The target is a DUF123 domain-containing protein from Sulfolobaceae, and the sequence shown may be a single domain of it. Its binding site combines an exposed strand edge with a largely hydrophobic groove lined by helices. The binder is an 82-residue minibinder. Every structure and outcome described here is computed, and none has been measured.

Target sequence: MKGYIAFLRCRGGEVRTKAKAFHIEDGFYAYVGSCGKNCAKRVSRHMKREKSKKHWHIDYLTSELCEVTAVLVLNRGEKEIVNYMFKRGYHHVKGFGSSDDNTFPSHLFKIDMISLLSSISSLLKW

Starting binder sequence: QEEEMEKEMQKFFQEIKEALKKVNDTLAKFFAKLEFVIEKNDGRPVLIIYAFDDDDGDDDDDIEKLIKLIMLLIAYFILLRN

Backbone model:
Amino acid sequence: MKGYIAFLRCRGGEVRTKAKAFHIEDGFYAYVGSCGKNCAKRVSRHMKREKSKKHWHIDYLTSELCEVTAVLVLNRGEKEIVNYMFKRGYHHVKGFGSSDDNTFPSHLFKIDMISLLSSISSLLKW
Amino acid sequence: QEEEMEKEMQKFFQEIKEALKKVNDTLAKFFAKLEFVIEKNDGRPVLIIYAFDDDDGDDDDDIEKLIKLIMLLIAYFILLRN
Repeated sequence: MKGYIAFLRCRGGEVRTKAKAFHIEDGFYAYVGSCGKNCAKRVSRHMKREKSKKHWHIDYLTSELCEVTAVLVLNRGEKEIVNYMFKRGYHHVKGFGSSDDNTFPSHLFKIDMISLLSSISSLLKW
Repeated sequence: QEEEMEKEMQKFFQEIKEALKKVNDTLAKFFAKLEFVIEKNDGRPVLIIYAFDDDDGDDDDDIEKLIKLIMLLIAYFILLRN
């Protein structure tokens, strides 16, 4: 089973899905999803702004406020990856991408790039 | 500019790999199996990383460390992108 993390650069604003509105801050986000049958096709879809039909919550992000900057594809299921993101304590956007998930309240996380970059020097000192 | 970015990413990848060999051989082996591609989307570079390993060592601690290292790679790429 294969999942992915899509890394997004977003402008601030509001994203309206069919059921709910979400506040997005200017900055970086990570969205966790599943590949389905073909990871490359799913990744390619998220890189495009124009979509004839929005199927997933991330489609509402990539069509307006956000662009994909990076994608990590893993041999792990979507929920397993979401569990990691919560374990690390990333802030989440409540209710985003989680309507089918009884365990986790979000699949969209705010990422502090300054904090991540500051960790690079400690890694290189090993 | 894209060729320079790819060279910088390869350099950083090698530095992490060498650092890992000194402290965690298992994680170093996982990291060495990573593949990445830089693709253009409307003239802007996008980093795609595939972390597919066939190793049945699915210790949650190792995968968490691997994801953290990959997120550091991505953060560095985003810095270079700007």

The binder's second strand pairs with the target's strand at T69, V71 and V73. Its third helix lies in the groove, against target F7, L72, Y84, L116 and L117, while its first helix reaches target I120 and W126. Each step changes the binder and is compared with the current lead, initially the starting design.

## Step 1: M71Q and A75K

M71Q with A75K is predicted to destabilize the complex greatly. In the third helix, M71 rests against target F7, Y90 and L116, and A75 against target L116 and L117. The pose shifts, leaving Q71 near target I111, D112 and I114, and K75 against target M113. Burying polar groups in the groove is probably costly. The starting design remains the lead.

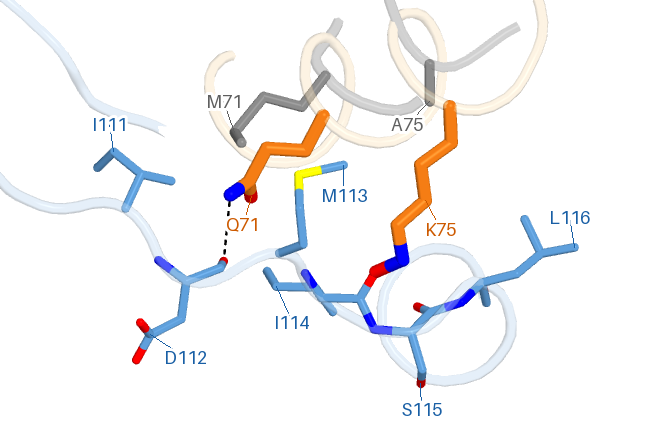
M71Q and A75K near target I111, D112, M113 and I114, with the old binder laid onto the new pose, old side chains gray, new ones orange and target residues blue. The close-ups each come from a single predicted structure, whose polar contacts are dashed; the text follows the consensus of the predictions, so the two can differ.

## Step 2: I63Y and K68D

Together, I63Y and K68D are predicted to stabilize the complex. In the third helix, K68 places a positive charge near target R88, whereas D68 forms a salt bridge with it and a hydrogen bond to target Y84. Y63 keeps the isoleucine's contact with target R76, reaches target L74 and hydrogen-bonds to the backbone of target N75. Either change could contribute, and both are carried forward.

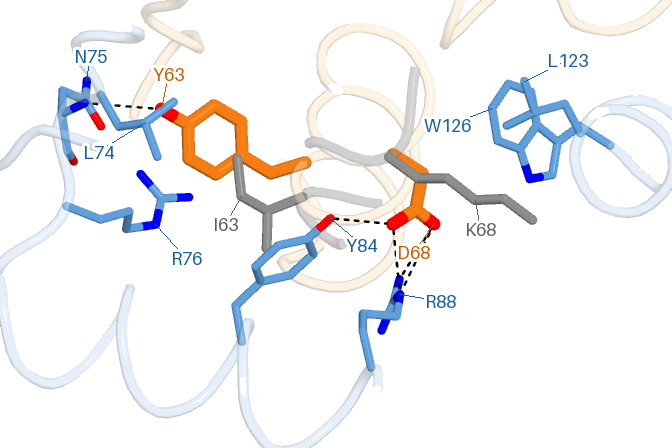
K68D and I63Y with target L74, N75, R76, Y84 and R88.

## Step 3: F52Y and Y63G

F52Y and Y63G leave predicted stability about the same. At loop position 52, tyrosine retains the phenylalanine's contacts with target K2 and V73 but loses target L74 and N75. G63 gives up the tyrosine's hydrogen bond and only grazes target R76. The ring at 63 therefore seems dispensable here. The current lead stays.

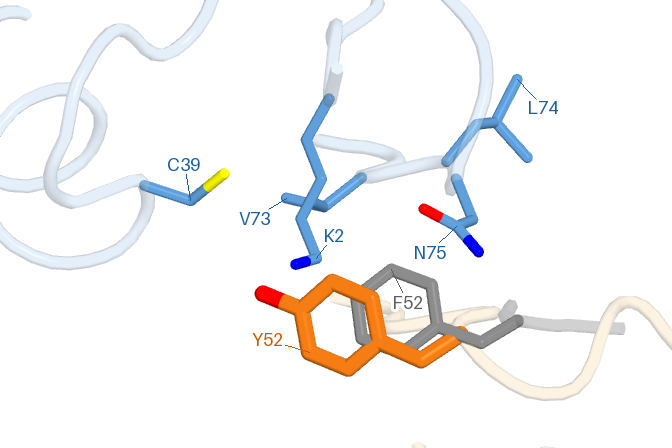
F52Y with target K2, V73, L74 and N75.

## Step 4: V23Q, A51D and D53V

The combination of V23Q, A51D and D53V is predicted to stabilize the complex. In the first helix, Q23 lies against target W126, which valine only brushes. D51 preserves the strand pairing with target V73, adds contacts with target L74 and N75, and hydrogen-bonds to the latter's backbone. In the loop, V53 keeps a backbone bond to target N75 but loses the salt bridge to target R76, which binder D55 takes up. All three changes enter the lead, their separate effects unknown.

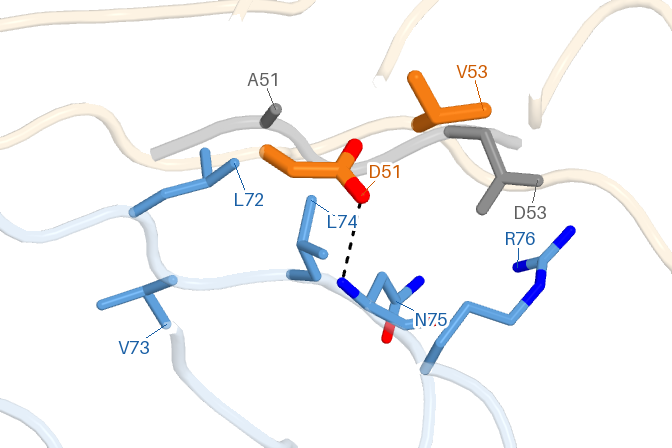
A51D and D53V beside target V73, L74, N75 and R76.

## Step 5: D55E and D62L

A more stable complex is predicted for D55E with D62L. Loop residue 55 loses its salt bridge to target R76, and position 62 has no persistent target contact before or after. Elsewhere, binder F12 and I16 gain contact with target W126, and I16 with target L124. Leucine may favor the third helix more than aspartate does, but the local contacts do not explain the gain. Both changes are kept.

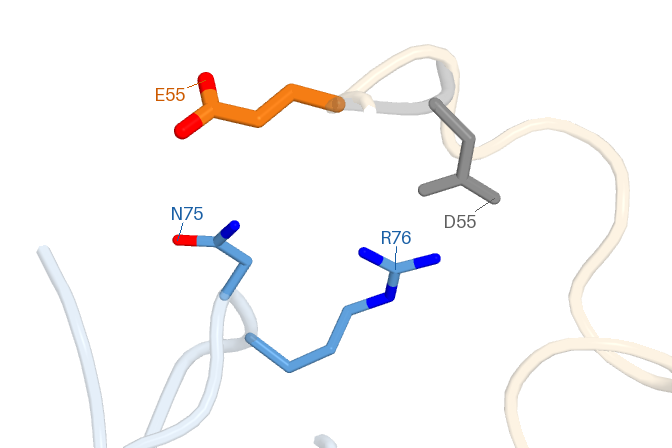
D55E near target N75 and R76.

## Step 6: M71Y and Y76V

M71Y and Y76V are predicted to destabilize the complex sharply. Y71 retains target F7 and Y90 but trades target L116 for Y84. Further along the helix, V76 loses the tyrosine's contact with target L117. A hydroxyl in the hydrophobic pocket or the lost packing could be responsible. Neither change is kept.

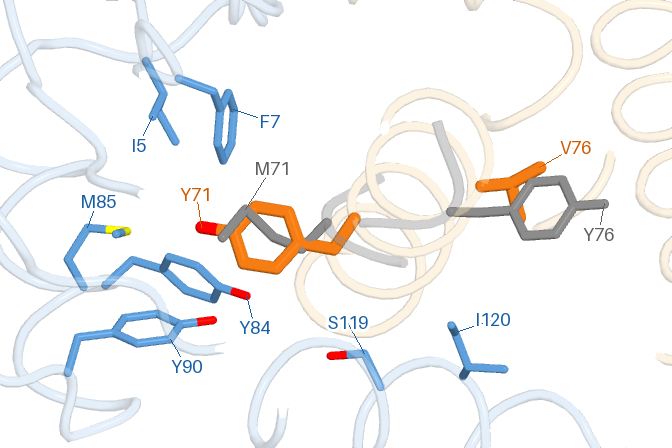
M71Y and Y76V with target F7, Y84, Y90 and I120.

## Step 7: D51S and D60E

Predicted stability hardly moves with D51S and D60E. S51 holds the backbone pairing with target V73 but loses the aspartate's contacts with target L74 and N75. In the third helix, the longer E60 forms a salt bridge with target R76, which D60 only skims. Gain and loss may cancel, and the lead is unchanged.

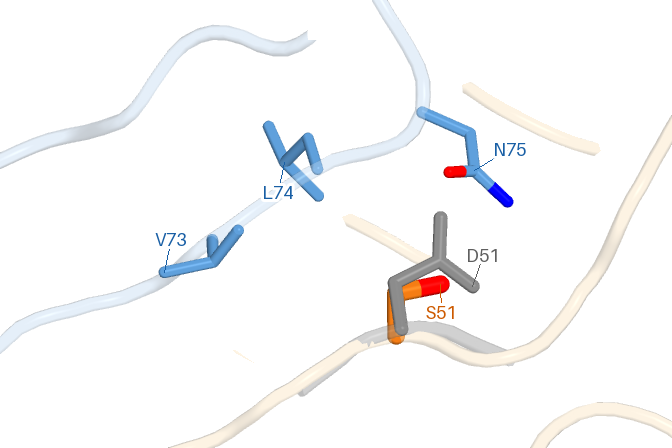
D51S beside target V73, L74 and N75.

## Step 8: F12Y and M71W

F12Y with M71W is predicted to destabilize the complex severely. Y12 loses the first helix's phenylalanine contact with target W126. W71 keeps the methionine's partners, adds target M85, I111 and I120, and hydrogen-bonds to target Y84. More contact need not mean a better fit: the indole may crowd the pocket, although F12Y could also be responsible. The pair is discarded.

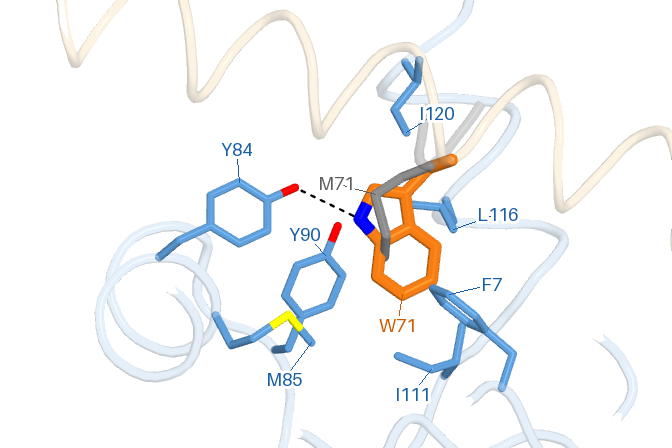
M71W among target F7, Y84, M85, Y90, I111, L116 and I120.

## Step 9: Y50G, I78N and R81K

Y50G, I78N and R81K together are predicted to destabilize the complex greatly. G50 loses most of the tyrosine's contact with target V73, and glycine generally makes a strand less stable. Near the end of the third helix, N78 retains target F28 and hydrogen-bonds to target T69, but loses the isoleucine's hydrophobic contact with target M113. K81 loses the arginine's salt bridge to target E67. Any of these could matter, and the lead stands.

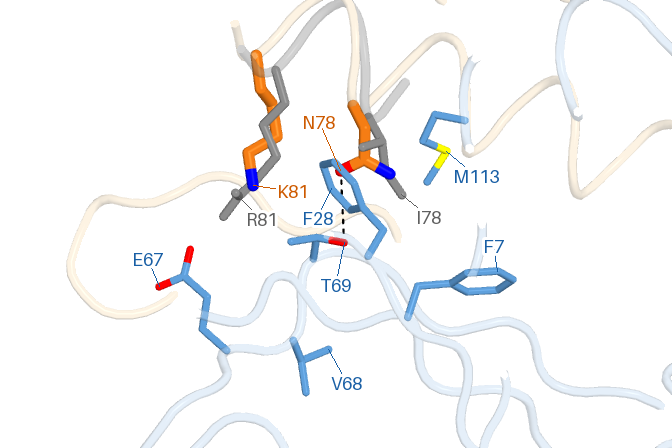
I78N and R81K with target F28, E67, T69 and M113.

## Step 10: E39Q, N41W and Y50A

E39Q, N41W and Y50A have little net effect on predicted stability. In the first strand, Q39 loses a marginal contact with target M47, while W41 exchanges a hydrogen bond to that residue's backbone for packing across target S44, M47 and K48. A50 only grazes target V73, so a large side chain at 50 seems unnecessary in this combination. None is carried forward.

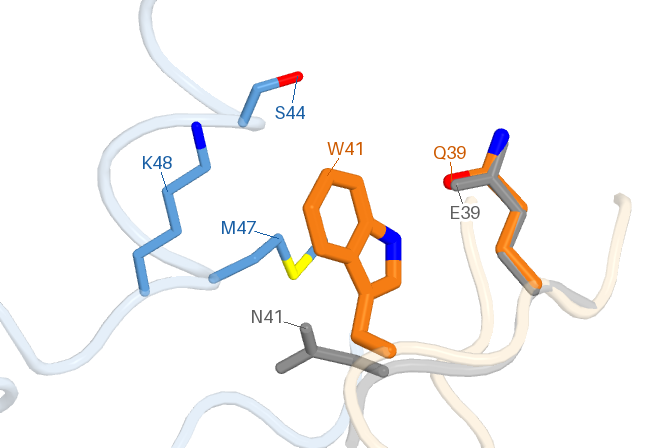
N41W and E39Q near target S44, M47 and K48.

## Step 11: F12W, L47R and I70D

F12W, L47R and I70D are predicted to destabilize the complex severely, and the variant cannot be placed reliably on the target. In the current lead, F12 touches target W126, L47 pairs with target T69 and V71, and I70 rests on target L72. An aspartate in that hydrophobic setting is a plausible cause, but no new contacts are available to judge it by. The lead is retained.

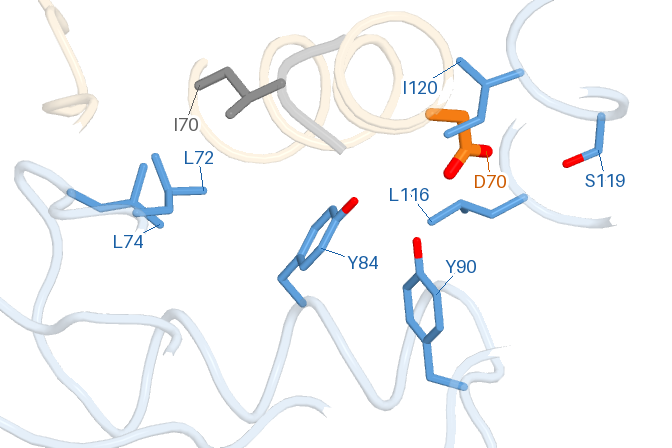
I70D laid onto the earlier design's pose, near target L72, L74, Y84 and L116.

## Step 12: L47N and E55Y

A large destabilization is predicted for L47N with E55Y. The pose shifts, and N47 touches target M47 instead of pairing with target T69 and V71. Y55 gains a backbone hydrogen bond to target R76, where glutamate has no lasting contact. Asparagine is a poor strand former, which may explain the lost pairing. Both changes are dropped.

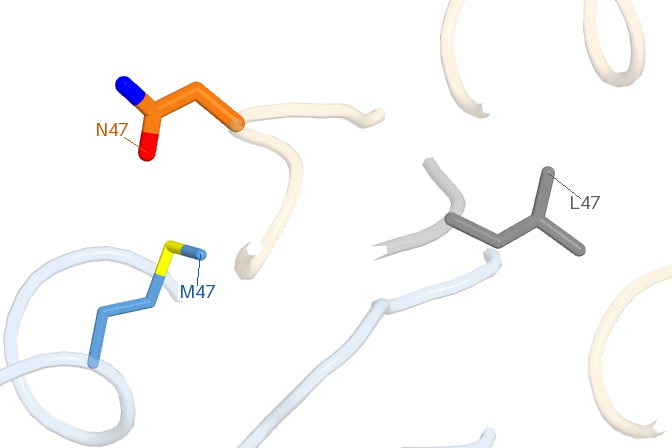
L47N beside target M47, with the old binder laid onto the new pose.

## Step 13: I16G, E64R and A75I

I16G, E64R and A75I are predicted to destabilize the complex strongly. G16 loses the first helix's isoleucine contacts with target L124 and W126. In the third helix, R64 replaces salt bridges to target K87 and R88 with a positive charge close to K87. I75 adds target M113 to the alanine's partners. Lost packing and charge repulsion are both likely costs, and the lead stays.

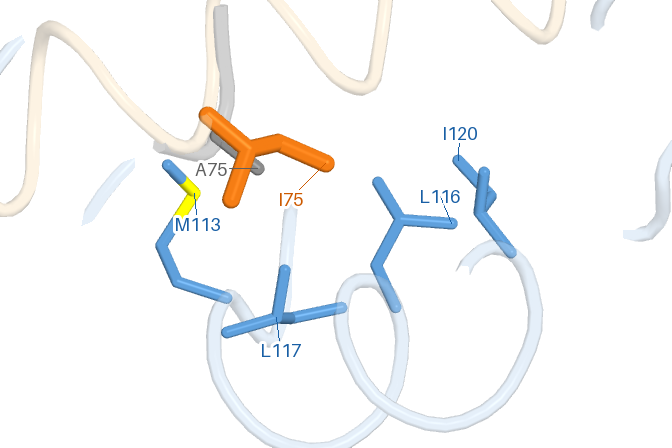
A75I with target M113, L116, L117 and I120.

## Step 14: E55H, D68W and L72S

With E55H, D68W and L72S, the prediction is a destabilized complex. H55 makes only a glancing new contact with target R76. W68 reaches target S119 and L123 but gives up the salt bridge to target R88. In the groove, S72 hydrogen-bonds to target L116 and S119 while losing the leucine's contacts with target L117 and S121. The new bonds apparently do not repay the losses, and the variant is set aside.

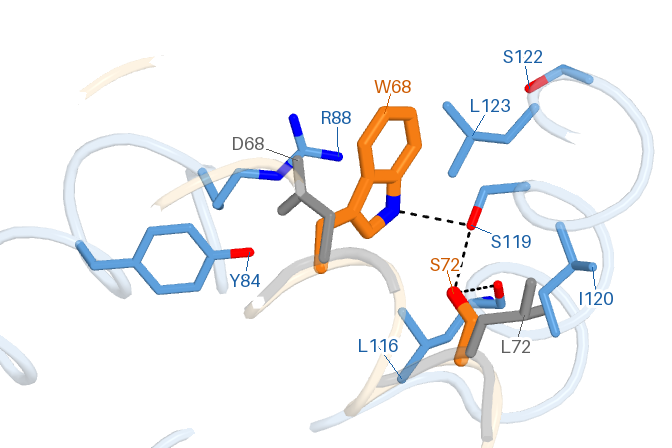
D68W and L72S with target Y84, R88, L116, S119, I120 and L123.

## Step 15: D51S and A75V

D51S with A75V is predicted to destabilize the complex. S51 retains target V73 and L74 but loses the bonds to target N75. V75 adds target M113 to L116 and L117, while binder F12 and I16 lose target W126. Since D51S is tolerated alongside D60E, suspicion falls on valine, whose branched side chain may fit the helix and groove less well than alanine. Neither change is adopted.

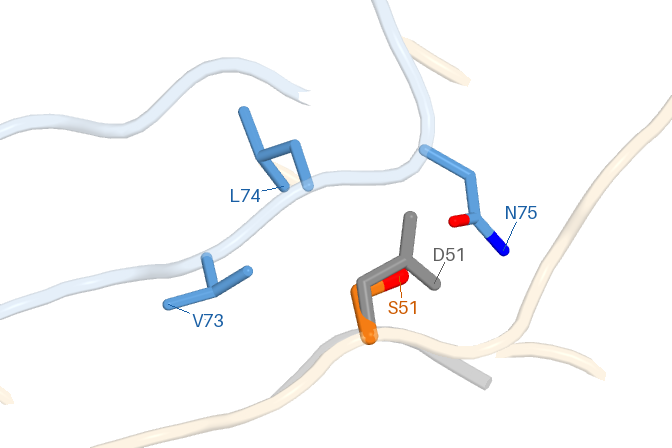
D51S with target V73, L74 and N75.

## Step 16: K65E and L72I

K65E and L72I are predicted to leave stability essentially unchanged. Position 65 scarcely reaches target R88 with either charge. I72 keeps target I120 and exchanges target L117 and S121 for L116 and L123, suggesting that another hydrophobe of the same size can serve here. The current lead continues.

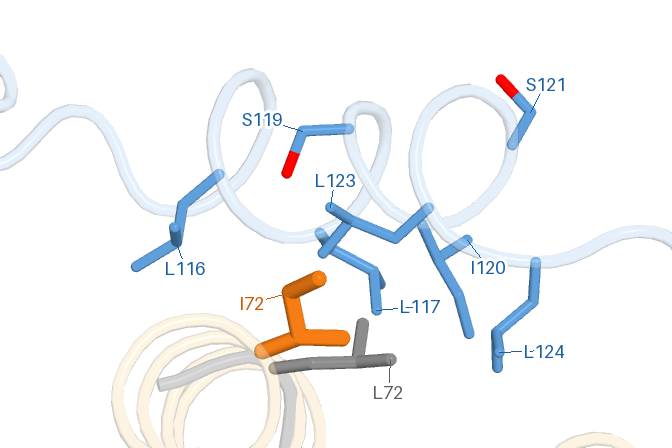
L72I among target L116, L117, I120, S121 and L123.

## Step 17: L47P and D68Y

L47P with D68Y is predicted to destabilize the complex greatly. P47 touches target A70 and still pairs with target V71, but loses the bond to target T69, consistent with proline's lack of a backbone NH. Y68 reaches target L116, S119 and W126 at the expense of the salt bridge to target R88. Either loss could contribute, and the lead is kept.

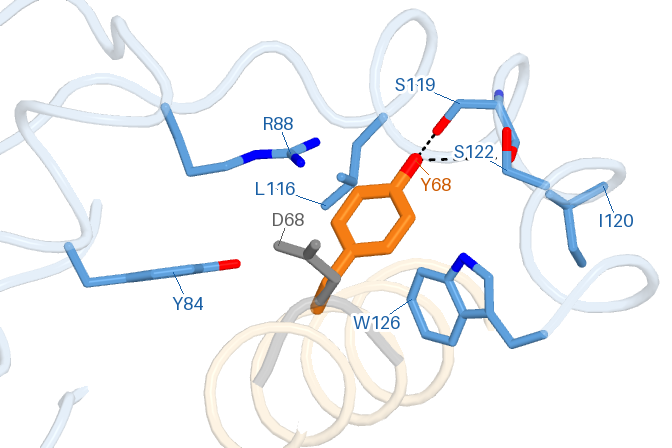
D68Y with target Y84, R88, L116, S119 and W126.

## Step 18: M71F and L72I

Little change in stability is predicted for M71F with L72I. F71 keeps the methionine's partners and adds target I5, L72, Y84 and M85, while I72 retains only target I120. The pocket thus seems to accept a plain aromatic ring. The glutamine, tyrosine and tryptophan variants all place a polar group there, though each also carries another change. The lead does not change.

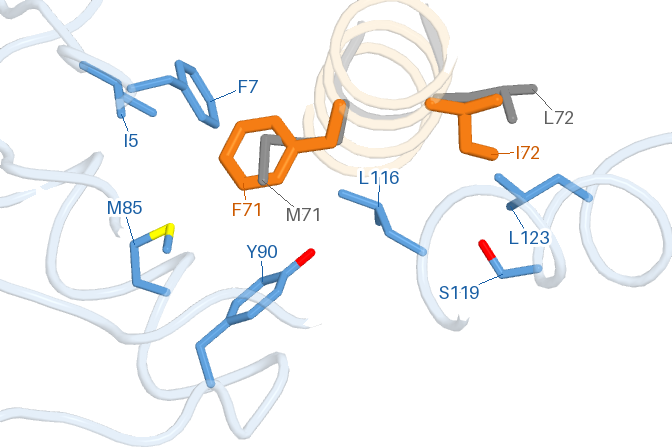
M71F and L72I with target I5, F7, M85, Y90 and L116.

## Step 19: E64V and L79I

E64V and L79I are predicted to destabilize the complex. V64 still touches target Y84 but cannot form the glutamate's salt bridges with target K87 and R88. Near the helix end, I79 keeps target I114 and L117 but loses M113. As with E64R, removing the acid is a likely cost, though it is never tested alone. Neither change is kept.

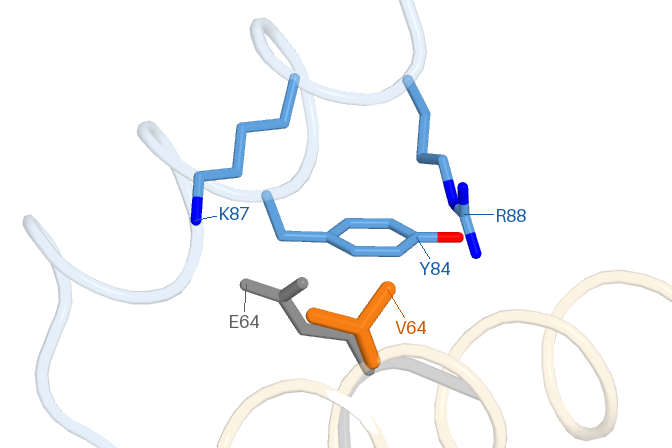
E64V beside target Y84, K87 and R88.

## What the target wants

The best design is the lead from step 5, carrying V23Q, A51D, D53V, D55E, D62L, I63Y and K68D. It is predicted to form a far more stable complex than the starting design, with a confidently modelled interface.

Final binder sequence: QEEEMEKEMQKFFQEIKEALKKQNDTLAKFFAKLEFVIEKNDGRPVLIIYDFVDEDGDDDDLYEKLIDLIMLLIAYFILLRN

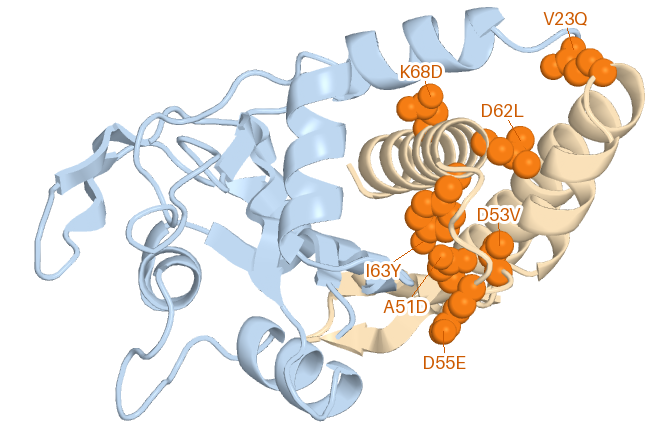
The final complex, with the target pale blue, the binder pale orange and side chains that differ from the start shown as orange spheres.

Because the changes come in groups, lessons about single positions are inferences. The predictions favor an intact strand in which binder positions 47, 49 and 51 pair with target T69, V71 and V73. Leucine suits 47, where the arginine, asparagine and proline variants all fare much worse.

In the groove, the predictions favor nonpolar side chains: isoleucine at binder positions 70 and 78, methionine or phenylalanine at 71, leucine or isoleucine at 72, and a small alanine at 75. At the rim, they favor acidic residues at binder positions 64 and 68, facing target K87 and R88. Binder F12 and I16 add hydrophobic cover around target L124 and W126, while positions 50, 63 and 65 appear more forgiving.

The predictions weigh against polar groups in the groove, larger residues at 75, interruptions to the strand pairing, and giving up the rim's salt bridges for bulk or positive charge.